Substitutions in a minibinder against a bacterial ABC-three component protein

The binder covers a mostly helical surface of its target, where aromatic and aliphatic side chains lie among charged ones and neighbouring loops complete the site. The target is a bacterial ABC-three component systems C-terminal domain-containing protein, and the binder is a 70-residue minibinder with four helices.

Target sequence: MIKKFKQFIFGKNNKSAGRDLIDVEKTYNFDPHPIRFYEEDIKETILCFSEEVEELGNVIEETDDFYRPHIEEKNEINNLSKRCFKFIQENSLNYFHKIDDFLYDRRNEEYLRKYLNTANELNNKIICNRTEFEYFEQIFDALYTYVVEENDHNLKFEKDLIWIFLHYMYYKCDIGEKYDKTT

Starting binder sequence: SAAEELLDLAEQKRDARDPDEAERLDQEFSRRFSEFMDAANPAERDRFIRLYDEKVRSPADFYRAYFARR

All structures and outcomes here are predictions from a model, untested by experiment. Each round compares a variant with the working design, the best so far, which at first is the starting binder. Substitutions are always in the binder.

Round 1. What does S30A, in helix 2, do? Prediction: It underperforms in silico. Binder S30 only grazes target N94 and K98, and the variant cannot be placed reliably on the target. A hydroxyl may suit these polar neighbours better than a bare methyl, but such faint contact does little to explain the loss. S30 stays.

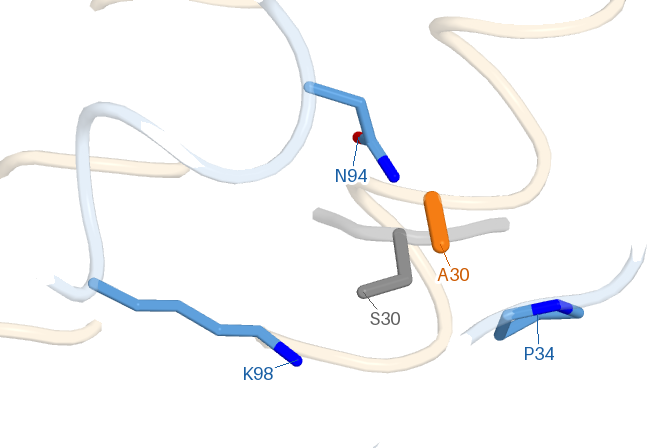
S30A is shown with the old side chain in gray, the new one in orange, and target P34, N94 and K98 in blue. In every panel, a dashed line is a polar contact in that particular model; the description keeps to bonds found in a majority of the models.

Round 2. How does R64H+F67Y, in helix 4, fare? Prediction: The pair scores below the working design and is dropped. Binder R64 rests on target F66, while binder F67 lies against target R106, E109 and L112. The new contacts are uncertain. Histidine has less reach than arginine, and tyrosine adds a hydroxyl that needs room and a partner, so either could be responsible.

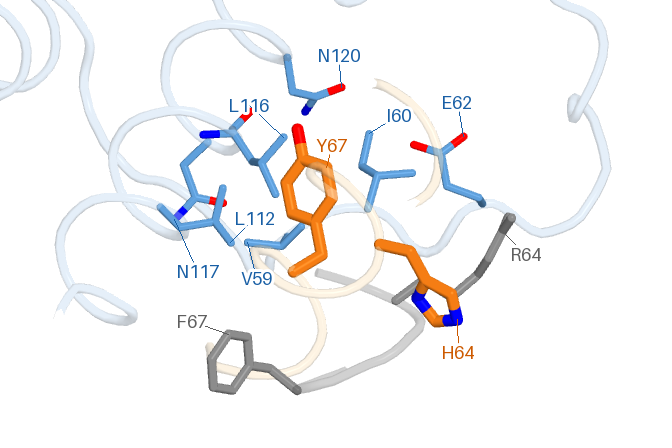
R64H+F67Y is overlaid on the working design's pose, near target I60, E62, L112 and L116.

Round 3. What follows from Y66L, also in helix 4? Prediction: A large loss, so Y66 remains. This tyrosine packs against target R106 and hydrogen-bonds to it. Leucine has neither the ring nor the hydroxyl, and its shape may fit poorly here, but without a dependable model of the new complex the cause stays open.

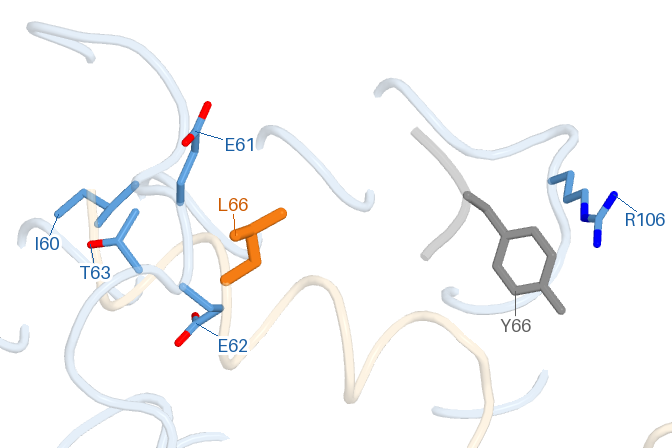
Y66L is superimposed on the working design's pose, with target I60, E62 and R106.

Round 4. What happens with D53F+P59V? Prediction: The pair is expected to diminish binding sharply and is set aside. Binder D53, in helix 3, only brushes target H70, I71 and Y171. Binder P59 begins helix 4, nestled among target L103, Y104, Y115, Y168 and K172. No clear binding position emerges for the variant. Valine may fit that pocket less well than proline's compact ring, although the bulky new phenylalanine could also be at fault.

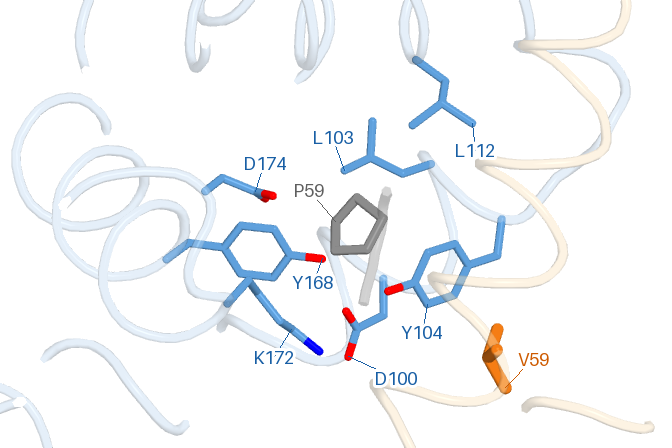
P59V is laid onto the working design's pose, among target L103, Y104, Y168 and K172.

Round 5. How does S30M+D53I compare? Prediction: It scores far below the working design, and neither substitution is kept. Both original residues are small and polar, with only marginal contact, and the variant's placement is unresolved. Larger hydrophobic groups might crowd the interface, but the old contacts do not account for so large a drop.

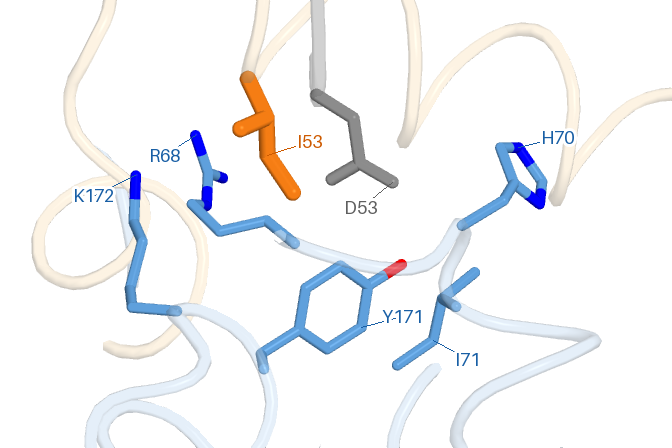
D53I is overlaid on the working design's pose, beside target H70, I71 and Y171.

Round 6. What is the effect of F62L, in helix 4? Prediction: It underperforms heavily in silico. Binder F62 sits against target Y104 and L112, whereas the leucine's contacts cannot be established. Since leucine is also hydrophobic, the size and flat face of the ring probably matter. F62 is retained.

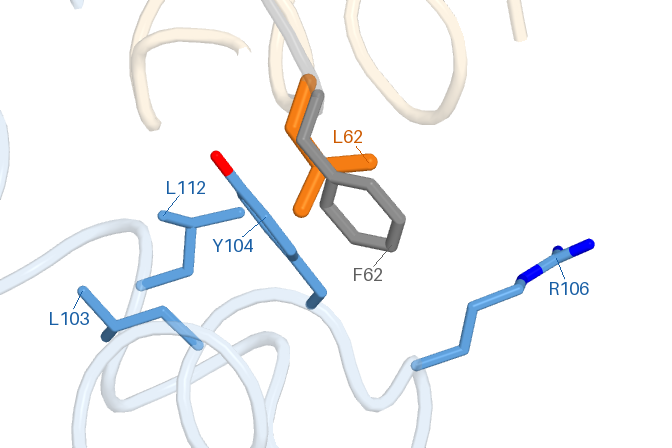
F62L appears with target L103, Y104, R106 and L112.

Round 7. Where does I49K, in helix 3, rank? Prediction: Far below the working design, which keeps I49. The isoleucine presses against the rings of target F85 and Y171. The lysine variant yields no trustworthy arrangement, but a likely cost is taking a charged group out of water and into a hydrophobic patch.

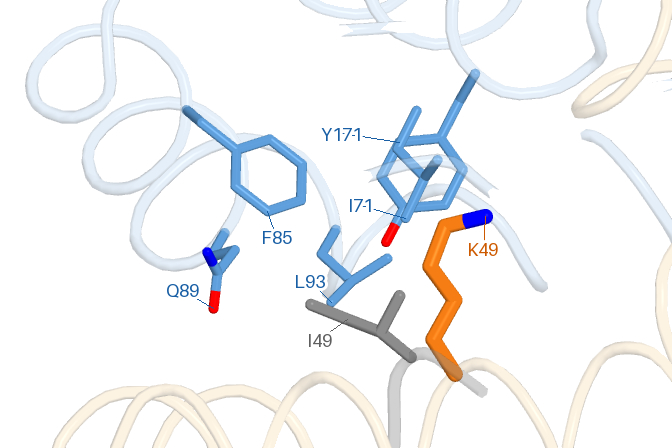
I49K is superimposed on the working design's pose, near target F85, L93 and Y171.

Round 8. What comes of Y63P? Prediction: A steep loss in modelled binding, so Y63 stays. From helix 4, this tyrosine covers target L112, R113 and L116. How the variant would sit is unclear. Proline removes the broad aromatic surface and lacks the backbone NH that a helix uses for hydrogen bonding, so it may disturb both contact and fold.

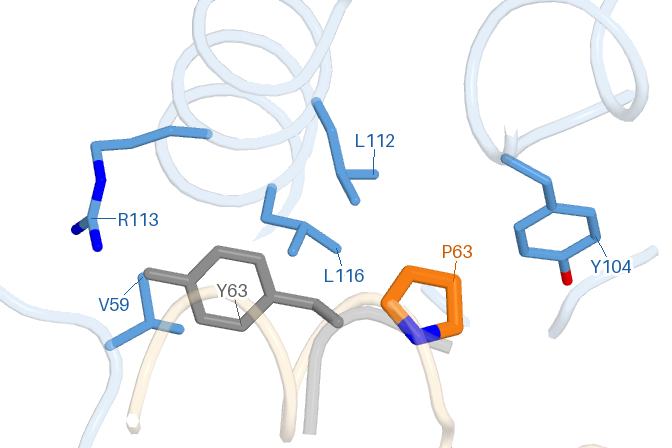
Y63P is shown with target Y104, L112, R113 and L116.

Round 9. How does the design respond to K13Y+F67N? Prediction: The pair is expected to diminish binding and is not adopted. Binder K13, in helix 1, forms a salt bridge with target D101 that neutral tyrosine cannot reproduce. Asparagine offers less surface than binder F67 to target R106, E109 and L112. The new geometry is uncertain, and the two effects cannot be separated.

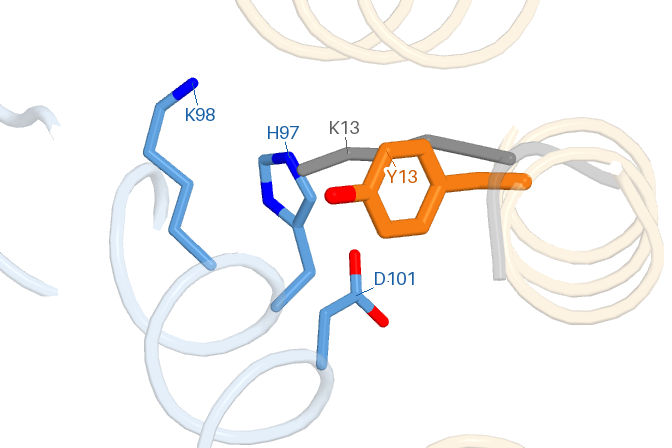
K13Y is laid onto the working design's pose, beside target H97, K98 and D101.

Round 10. What does R50Y, in helix 3, bring? Prediction: A loss, leaving R50 in place. The arginine lies along target H70 and hydrogen-bonds to it. A rigid tyrosine may be unable to do both, though the variant gives no reliable structure in which to check this.

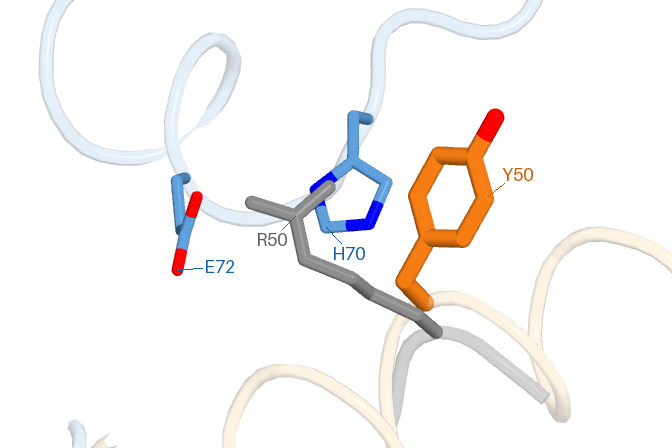
R50Y appears beside target H70 and E72.

Round 11. How does D26W, in helix 2, perform? Prediction: It underperforms by a wide margin and is discarded. Binder D26 hydrogen-bonds to target H97 and forms a salt bridge with target K98. Where tryptophan would settle is unknown, but it replaces a small carboxylate with a large neutral ring system, probably forfeiting these polar pairings.

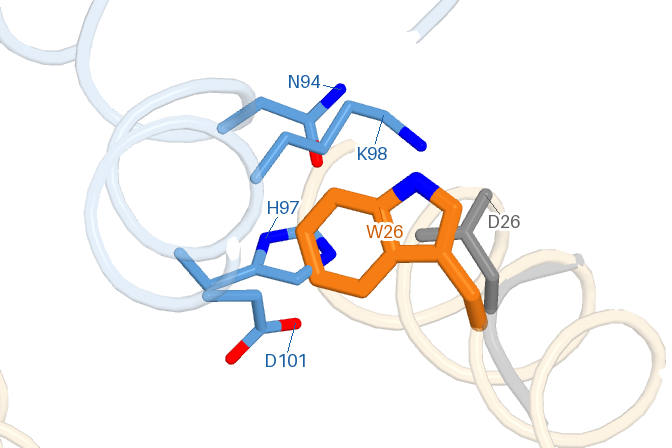
D26W is shown with target N94, H97, K98 and D101.

Round 12. What results from D46P+Y52M, both in helix 3? Prediction: A large loss, so neither is carried forward. Binder D46 lies near the similarly charged target E72, while binder Y52 hydrogen-bonds to target D100 and K172 and leans on the latter. The variant's contacts are unresolved. Any relief of repulsion may be outweighed by losing the tyrosine's hydrogen bonds, by proline straining the helix, or by both.

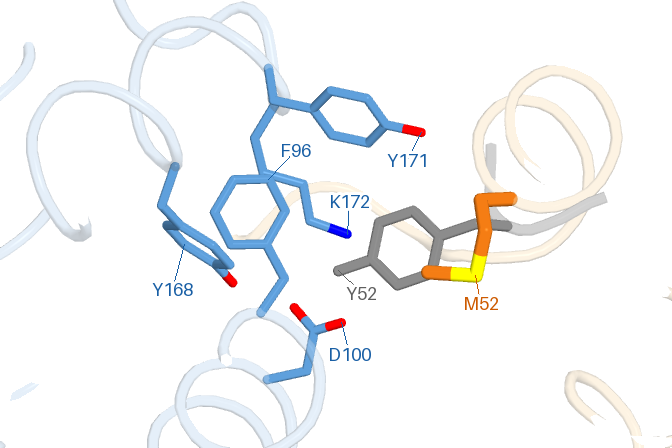
Y52M appears among target F96, D100, Y171 and K172.

Round 13. What happens with A10L+N41S? Prediction: The pair is expected to boost binding greatly, and the variant becomes the working design. In helix 1, leucine meets target H97 as alanine does, perhaps covering more of the ring. Binder position 41, in a loop, makes no lasting contact as either asparagine or serine. Elsewhere, binder R45 now packs against target E90, binder Y52 reaches target L93, and binder D53 hydrogen-bonds to the backbone of target I71. Neither substitution is tested alone, so the credit belongs to the pair.

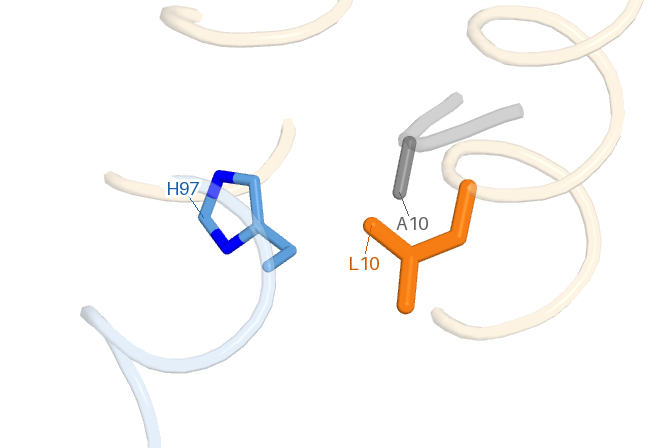
A10L is shown beside target H97.

Round 14. How does I49L, in helix 3, compare? Prediction: It outperforms the working design in silico and is kept alongside A10L+N41S. In this background isoleucine touches target F85 and Q89, whereas leucine engages target F85, L93 and Y171. Moving the branch farther from the backbone seems to improve the fit while preserving the hydrophobic character that lysine gives up. Binder D46 gains a hydrogen bond to target H70, binder R50 packs against that histidine, and binder Y52 hydrogen-bonds to target D100. Binder D26 and R45 no longer approach the like charges of target D101 and K86, respectively, although binder M37 loses contact with target E90.

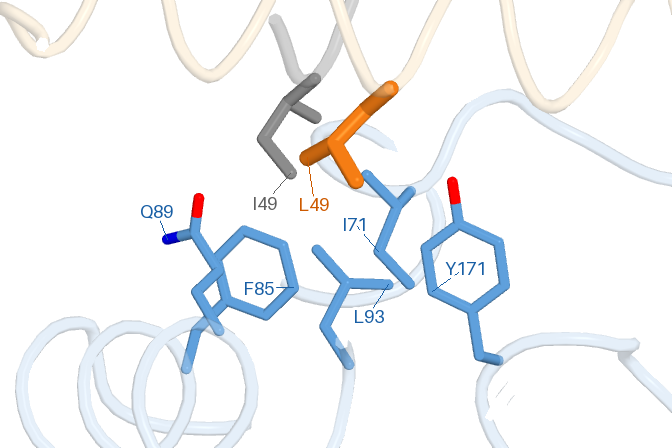
I49L appears among target F85, Q89, L93 and Y171.

Round 15. What does Y66I, in helix 4, do? Prediction: It scores level with the working design, which keeps Y66. Both side chains pack against target R106, and binder D61 picks up a contact with target F66. The ring therefore seems dispensable here, despite the large predicted loss with Y66L. Tyrosine's hydrogen bond to R106 is already absent in this background, so the contrast could reflect the changed interface or the different shapes of leucine and isoleucine.

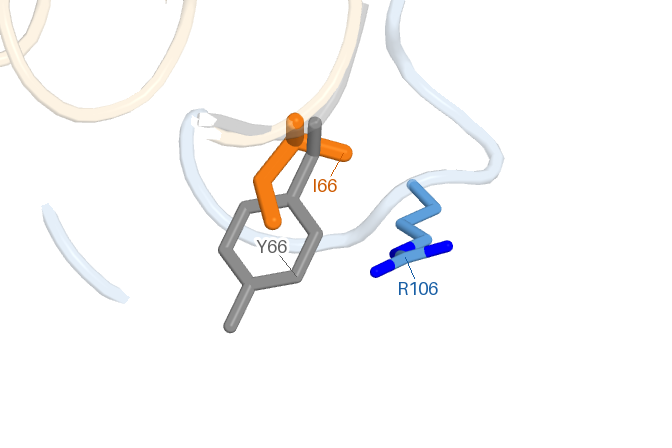
Y66I is shown beside target R106.

The best design overall carries A10L+N41S+I49L. It scores far above the starting binder, and its interface is predicted with confidence.

Final binder sequence: SAAEELLDLLEQKRDARDPDEAERLDQEFSRRFSEFMDAASPAERDRFLRLYDEKVRSPADFYRAYFARR

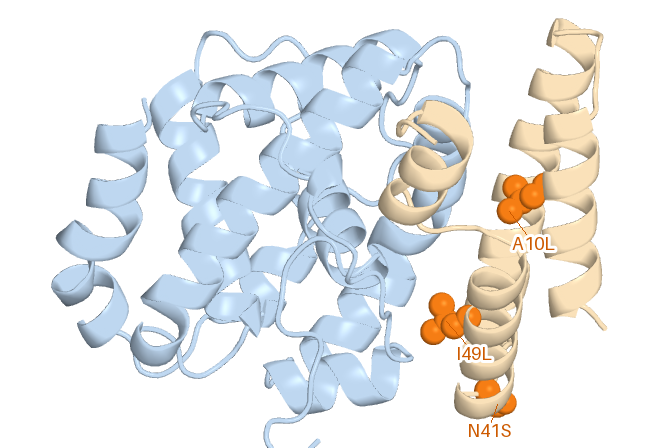
The whole final complex shows the target in pale blue and the binder in pale orange, with the side chains of A10L+N41S+I49L as orange spheres.

For this target, the predictions favor closely fitted hydrophobic contacts from binder helices 3 and 4. Position 49 does best with leucine, of the residues tried, against target F85, L93 and Y171. Aromatic rings are favored at binder positions 62 and 63, over target Y104, L112 and L116. Binder P59 and F67 also appear worth keeping, though the evidence comes only from paired substitutions. Position 66 accepts tyrosine or isoleucine against target R106 in the final background.

Around this packing, the predictions favor matched polar groups: binder D26 for target H97 and K98, binder R50 for target H70, and serine at binder position 30. Paired substitutions lend weaker support to binder K13 for target D101, binder Y52 for target D100 and K172, and binder L10, together with S41, with the leucine against target H97. They argue against lysine at position 49, tryptophan at 26, leucine at 62 or, in the starting background, at 66, and proline in the middle of helix 4.